Q: What surface of the target does the binder cover?

A: The target is a bacterial single-stranded DNA-binding protein. The helical minibinder lies across its strands and adjoining loops, where exposed aromatic side chains sit among charged ones. All structures and binding effects here are computed rather than measured, and may be mistaken.

Q: Here is the target: MSTHFSGEGNIGSPPEYREFANGNDEPRRLLRLNVYFDNPVPKKDGTFEDRGGFWAPVEIWHRDTEHWQALYQKGMRVLVEGRTVRDEWEDAEENERVTFRIEARRVGILPYRIEAVTLSPKPATER

And the starting binder: NSGLSEAEKQRRVDALVDEATSEAKDMAWAMMEAFAEAGVSDKNIRRFDNFFMVELNIAYPKARRGTLEEAEELFAGLRKKMGDMFLKILNQ

Folding the sequences together gives this model.
């Protein structure tokens, strides 16, 4: 059973797209979103307090991410579903650190600031 | 500004922190682009990305809870740490 991640947050910067060579196969394509996962807790006065939100990169490995980079935008609220991945690295003092990166299976855009959407046409059915 | 409400003081801090966070991310992005242009390995680019995320997650909540002056100092410290790490990786 793999580690599961589910969280809701705001995209805080323009998406980053990169391609990586993959031998004789198609390149591996990465879309990286910088997301703030807030933790709003209701207060007695009806407002919310953020209790321990955090910034995390969300990595999407998919063949279509070159196209998707134009669809995700700073300021969108998203729902992220995927898994955490352990990443070992050295800090500035060469001490070993562990980070849990997020590899998303899907990133859903929540509609809160969207005024319109246009869908691609359905594939034509030839008769 | 001793005449400002606590809510107005917090709004000013939040605005500064949002702008400083955006500036730090732009700086980190530019540094990672410079690494790629200099031929720095993907492993070391990820090392920098991890370093930036850890340092951002230390500075950001402290800055939001602090005064304007404290928030400015925290983000100035973050930018200095980013610059130092950038040079360290380039000189490897």
């Amino acid at each position: 059973m793999s580690t599961h991640f589910s969280g809701e947050g705001n995209i805080g910067s323009p998406p980053e797209y990169r391609e990586f060579a993959n031998g004789n196969d198609e390149p591996r394509r990465l879309l990286r979103l910088n997301v703030y996962f807030d933790n709003p807790v209701p207060k007695k006065d009806g407002t919310f307090e953020d209790r321990g939100g955090f910034w995390a990169p969300v990595e999407i490995w998919h063949r279509d991410t070159e196209h998707w980079q134009a669809l995700y935008q700073k300021g969108m609220r998203v729902l992220v579903e995927g898994r955490t991945v352990r990443d070992e690295w050295e800090d500035a003092e060469e001490n070993e650190r562990v980070t849990f990166r997020i590899e998303a299976r899907r990133v859903g855009i929540l509609p809160y600031r969207i005024e319109a959407v246009t869908l691609s046409p359905k594939p034509a059915t030839e008769r | 500004n001793s005449g400002l409400s606590e809510a107005e003081k917090q709004r000013r801090v939040d605005a500064l922190v949002d702008e400083a966070t955006s500036e730090a991310k732009d700086m980190a992005w530019a540094m990672m682009e410079a690494f790629a242009e200099a031929g720095v390995s993907d492993k070391n680019i990820r090392r920098f990305d991890n370093f930036f995320m850890v340092e951002l997650n230390i500075a950001y909540p402290k800055a939001r809870r602090g005064t304007l002056e404290e928030a400015e100092e925290l983000f100035a410290g973050l930018r200095k740490k980013m610059g130092d790490m950038f040079l360290k990786i380039l000189n490897q």

In the first round, what do the binder edits D26K and A28S do to binding?

A: They are predicted to strengthen it. Both sit in helix 1, and neither position holds a steady target contact before or after. Binder M53 gains packing on target A56, but that hardly explains the result. The pair is kept, making this the incumbent, the design to beat.

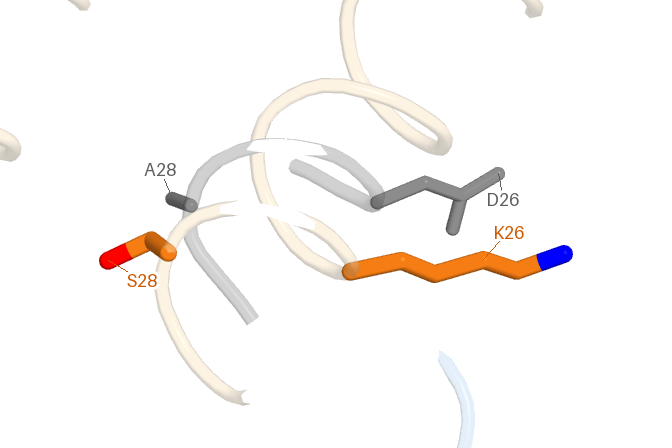
D26K and A28S have no target residue near enough to draw; close-ups show old side chains gray, new ones orange and target residues blue. Throughout, dashed lines are the polar contacts of just the one model drawn; the description keeps to bonds found in a majority of the models.

Q: Do R46M and Y60R weaken binding?

A: Yes, sharply, in the prediction. In helix 2, methionine trades R46's salt bridge with target E59 for packing on target L30, E59, W61 and R101. Arginine loses Y60's packing on target Y36 and W55, and the binder sits differently. Either loss could be responsible, and the incumbent stays.

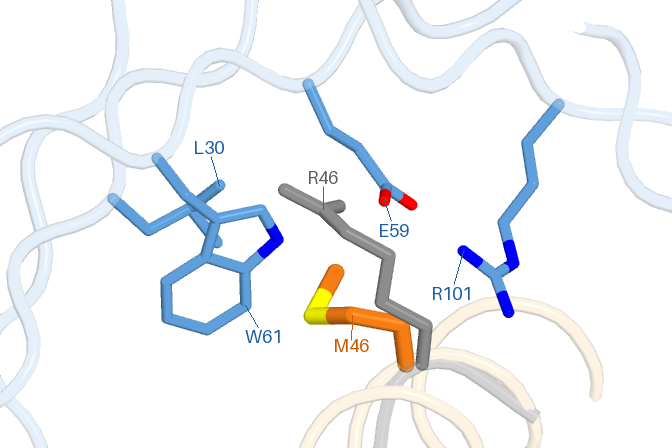
R46M with target L30, E59, W61 and R101.

Q: Say we engineer in R47E and N57D. Gain, loss, or no real change?

A: A large predicted loss. In helix 2, R47 hydrogen-bonds to the backbone of target E90 and D91, and N57 to that of target W55. Glutamate only packs on target W89, aspartate holds no steady contact, and the pose shifts. Carboxylates cannot donate hydrogen bonds, which may be the trouble. Both are dropped.

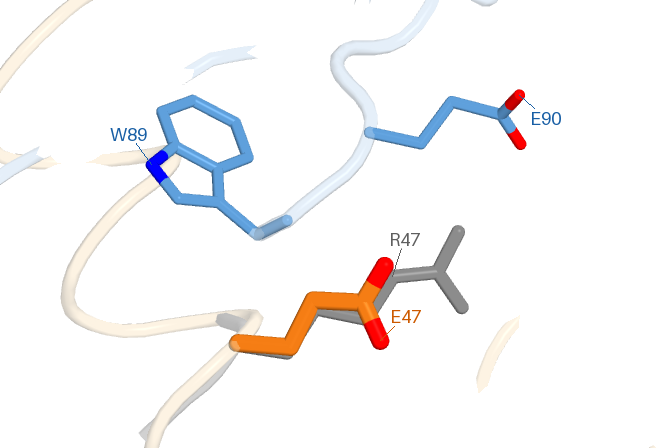
R47E with target W89 and E90.

Q: What do R46Q and M85E do to binding?

A: They are expected to weaken it greatly. Neutral glutamine loses the salt bridge to target E59. In helix 3, glutamate only grazes target A92, a small nonpolar residue that M85 packs against. The blame cannot be divided, and neither is kept.

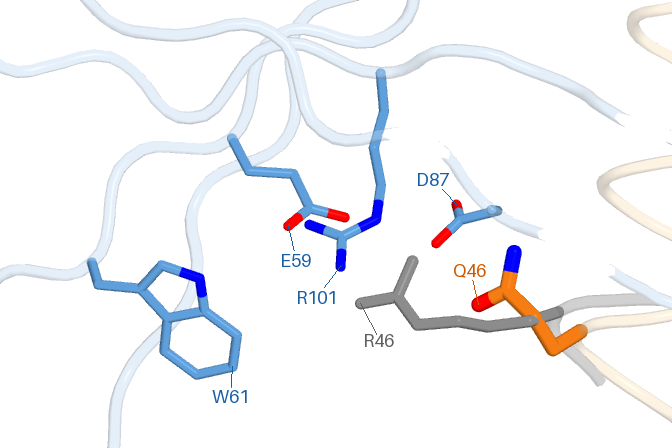
R46Q with target E59, W61, D87 and R101.

Q: Does M27L weaken binding?

A: No, predicted binding looks unaffected. One hydrophobic side chain replaces another in helix 1, and neither makes steady contact with the target. The incumbent keeps M27.

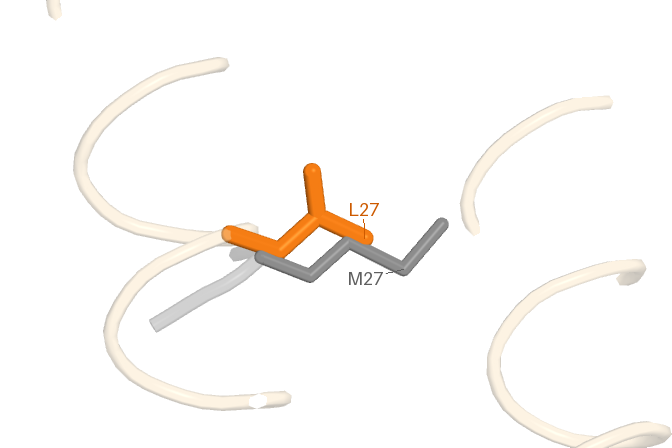
M27L, with no target residue close enough to show.

Q: Suppose we introduce L16Y and F35L. Gain, loss, or no real change?

A: A predicted gain. These helix 1 positions lack steady target contacts in either form. Binder D42 gains a salt bridge with target R18, so the effect may be indirect, though neither edit can be singled out. Both join the incumbent.

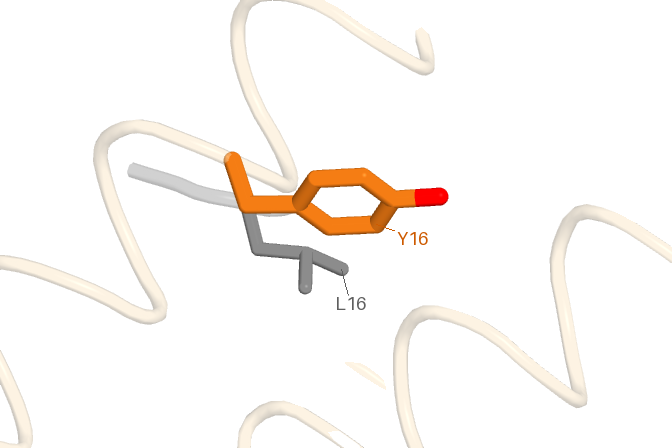
L16Y, with no target residue in drawing range.

Q: What do D42L and N57F do to binding?

A: They weaken it severely in the model. Both put hydrophobic groups at polar contacts in helix 2. Leucine cannot keep the salt bridge to target R18, and phenylalanine loses both the hydrogen bond and the packing with target W55. The pose shifts, binder T21 also leaves that tryptophan, and the pair is discarded.

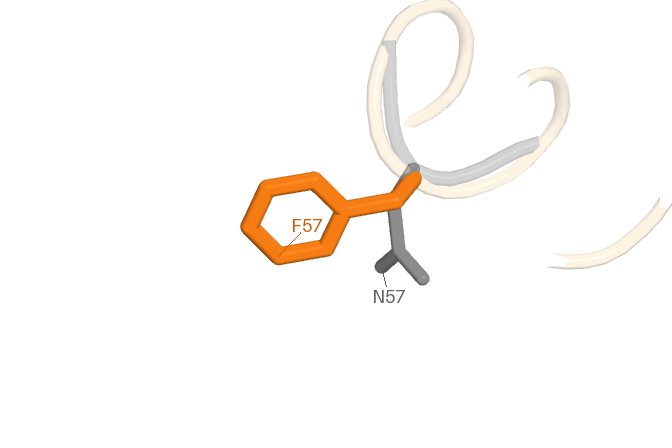
N57F, with no target residue near enough to appear.

Q: Do I45Y and R47K weaken binding?

A: Yes, they are predicted to. Tyrosine, like the isoleucine it replaces in helix 2, only brushes the target near R18. Lysine keeps the positive charge but loses the backbone bonds to target E90 and D91, suggesting that arginine's longer, forked end matters. The incumbent stands.

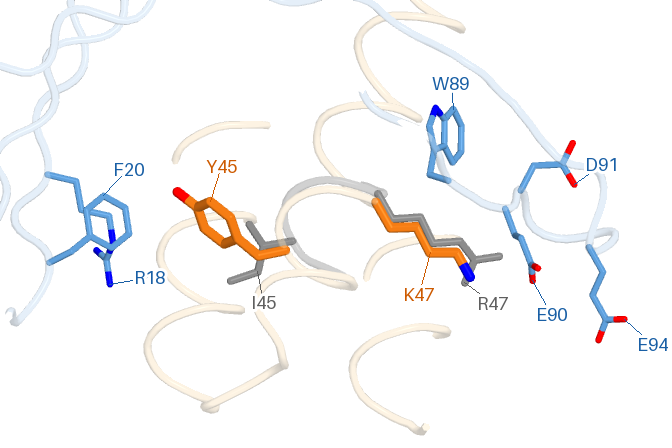
R47K and I45Y with target R18, F20, W89, E90, D91 and E94.

Q: Say we make I45V and R64K. Gain, loss, or no real change?

A: No real change is predicted. Valine grazes target R18 as isoleucine does. Farther along helix 2, lysine gives up R64's salt bridge with target D50, so that bridge may be dispensable. Neither edit is adopted.

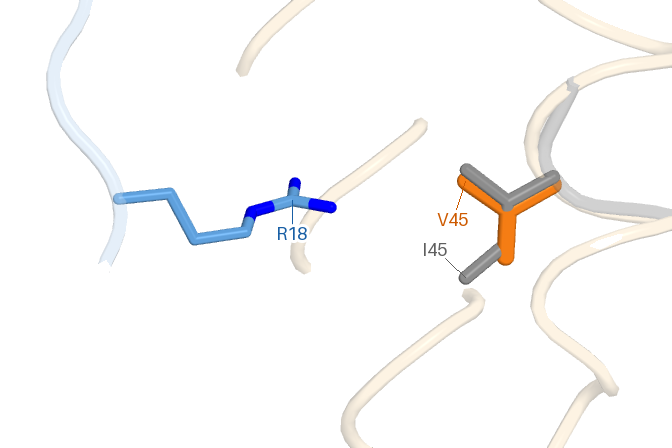
I45V with target R18.

Q: What do R46A and Y60F do to binding?

A: Predicted binding falls steeply. Alanine is too short and uncharged to pair with target E59. Phenylalanine lacks only tyrosine's hydroxyl, yet loses the packing on target Y36 and W55. Since the whole binder is repositioned, this does not show that the hydroxyl is needed. The incumbent remains.

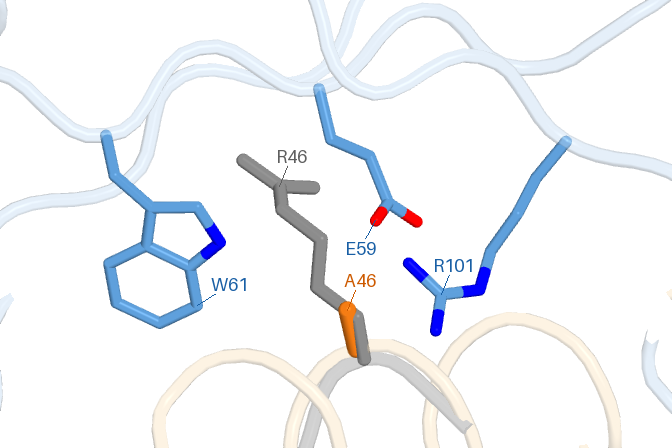
R46A with target E59, W61 and R101.

Q: Do N50S and Y60H weaken binding?

A: Yes, heavily, according to the prediction. In the incumbent's helix 2, N50 hydrogen-bonds to target D87 and packs on target W89 and T99, while Y60 rests on target Y36 and W55. The smaller replacements may fill these sites poorly, but the complex is too uncertain to assign new contacts. Both are set aside.

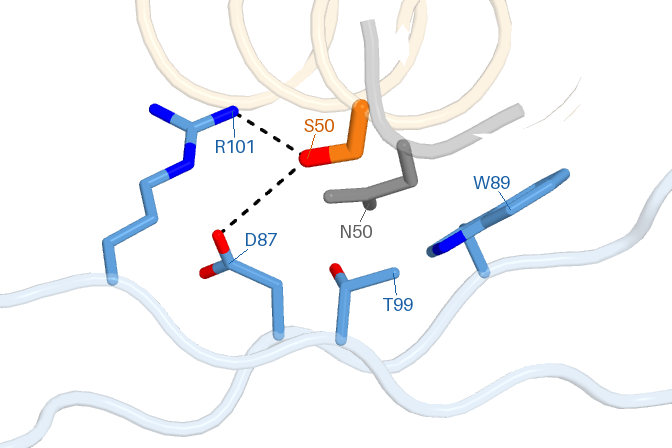
N50S with target D87, W89, T99 and R101.

Q: Suppose we try R46D and F51R. Gain, loss, or no real change?

A: A large predicted loss, again without a reliable placement. Aspartate would put negative charge where R46 pairs with target E59, and arginine replaces a helix 2 ring that packs on target W89. Charge repulsion and lost packing are plausible causes. Neither edit survives.

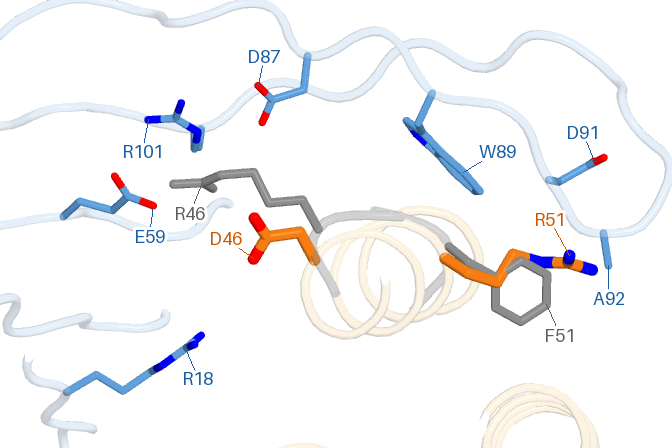
R46D and F51R with target R18, E59, D87, W89 and R101 among their neighbors.

Q: What does K25S do to binding?

A: It is predicted to strengthen it. In helix 1, lysine packs on target S13, N34 and W55, whereas serine hydrogen-bonds to target N34. Binder W29 gains a hydrogen bond to target E16, binder N50 switches its bond from target D87 to T99, and binder D42 loses its salt bridge. A short polar side chain may let the helix settle better. K25S enters the incumbent.

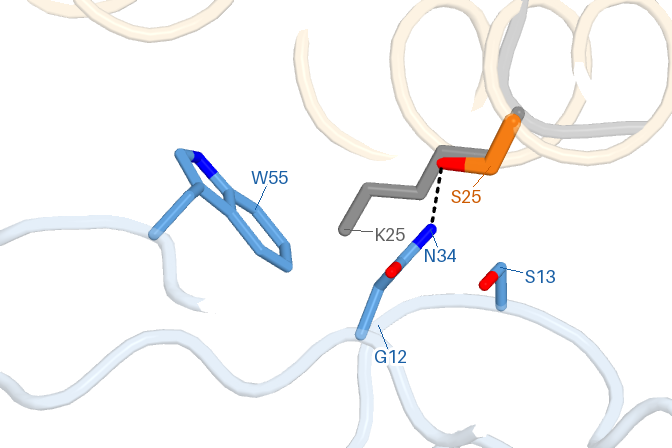
K25S with target G12, S13, N34 and W55.

Q: Do S25T and R47H weaken binding?

A: Yes, in the model they do. Threonine keeps the hydrogen bond to target N34 and adds packing. Histidine rests on target W89 and loses the backbone bonds to target E90 and D91. That makes R47H the likelier cause, though it is not isolated. The incumbent holds.

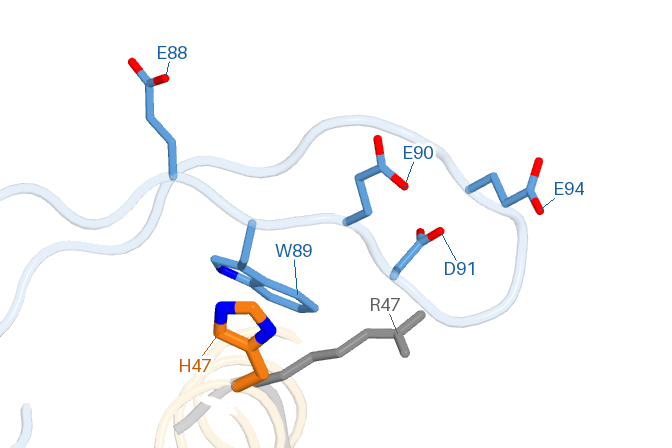
R47H with target E88, W89, E90, D91 and E94.

Q: Say we put in W29D and R46K. Gain, loss, or no real change?

A: A predicted loss. In helix 1, W29 packs on target E16, R18 and R32. Aspartate keeps only the E16 packing and replaces a hydrogen bond there with like charges side by side. Lysine, though positive, misses the bridge to target E59 and stays near positive target R101. Both are dropped.

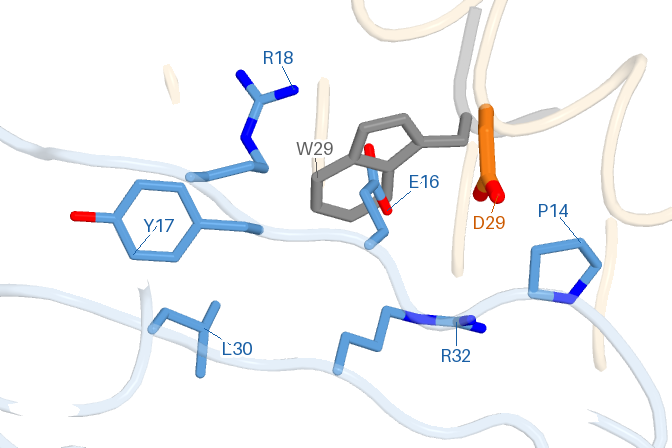
W29D with target P14, E16, Y17, R18, L30 and R32.

Q: What do E19N and N57R do to binding?

A: They are computed to weaken it greatly. In helix 1, neutral asparagine loses E19's salt bridge with target K74. Arginine still packs on target W55 but bonds to target N34 instead of the W55 backbone, perhaps displacing binder S25, which loses its own bond there. The incumbent is unchanged.

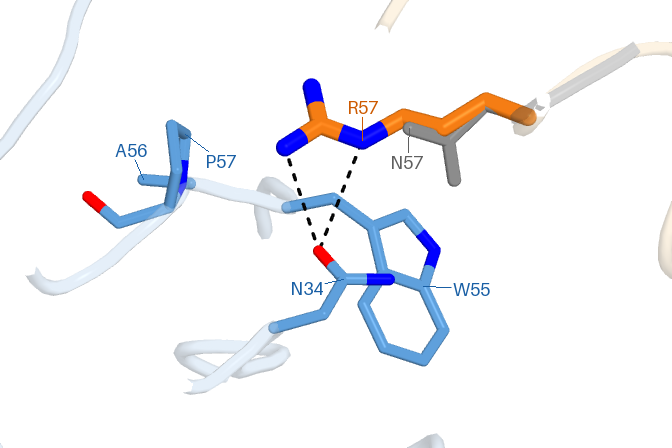
N57R with target N34, W55, A56 and P57.

Q: Does S22L weaken binding?

A: Yes, that is the prediction. Leucine packs on target S13 and K74 from helix 1, as serine does. However, binder D18 loses its salt bridge to target K74, and binder W29 loses its bond to target E16 and packing on target R32. Despite new contacts elsewhere, the extra bulk seems to unsettle the helix. Serine stays.

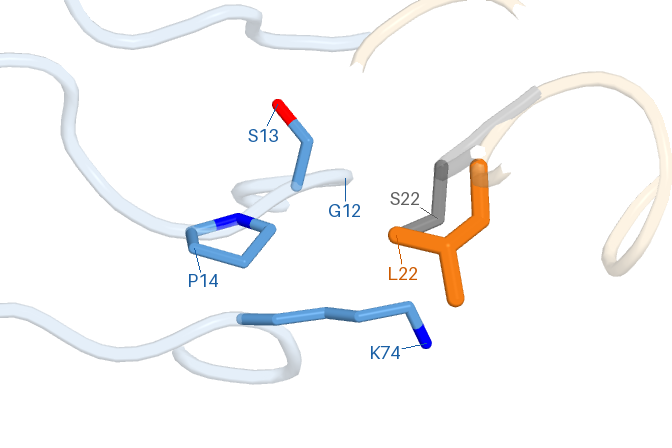
S22L with target G12, S13, P14 and K74.

Q: Suppose we combine S22L with R64Q. Gain, loss, or no real change?

A: A predicted loss. Leucine packs as before, and binder W29 loses the same contacts. Glutamine gives up the bridge to target D50 and only skims target Y36. Since S22L is unfavorable alone, R64Q need not be at fault. Neither is kept.

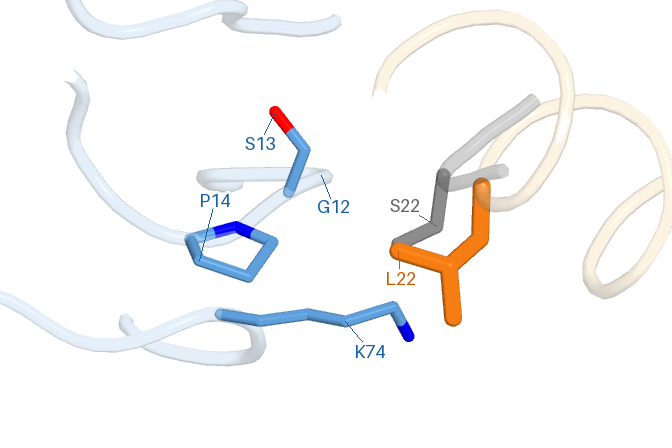
S22L, from the paired edit, with target G12, S13, P14 and K74.

Q: Which design is best overall?

A: The incumbent carrying L16Y, K25S, D26K, A28S and F35L, all in helix 1. It is predicted to bind far better than the start, with a confidently modelled interface.

Its sequence is: NSGLSEAEKQRRVDAYVDEATSEASKMSWAMMEALAEAGVSDKNIRRFDNFFMVELNIAYPKARRGTLEEAEELFAGLRKKMGDMFLKILNQ

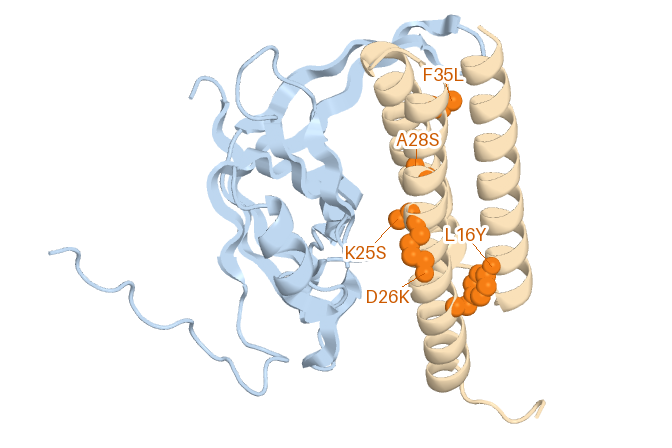
The final complex, with the target pale blue, the binder pale orange and side chains that differ from the start as orange spheres.

Q: What does this target want from a binder?

A: The predictions favor packing around two target tryptophans: binder T21, M53, L56, N57 and Y60 on W55, and binder N50, F51 and V54 on W89. Binder W29 adds a broad ring against target E16, R18 and R32.

Around that core they favor arginine at binder 46 for target E59, arginine at 47 for the target E90 and D91 backbone, and asparagine at 57 for the target W55 backbone. Most evidence for these, and for Y60, comes from paired edits. Single edits support small polar side chains at binder 22 and 25, where serine suits both. Acidic binder D18 and E19 meet target K74, while binder 27, 45 and 64 appear to tolerate conservative changes.

The predictions argue against bulk at binder 22, acids at 29, 46, 47 or 57, and assuming that lysine can stand in for arginine at 46 or 47.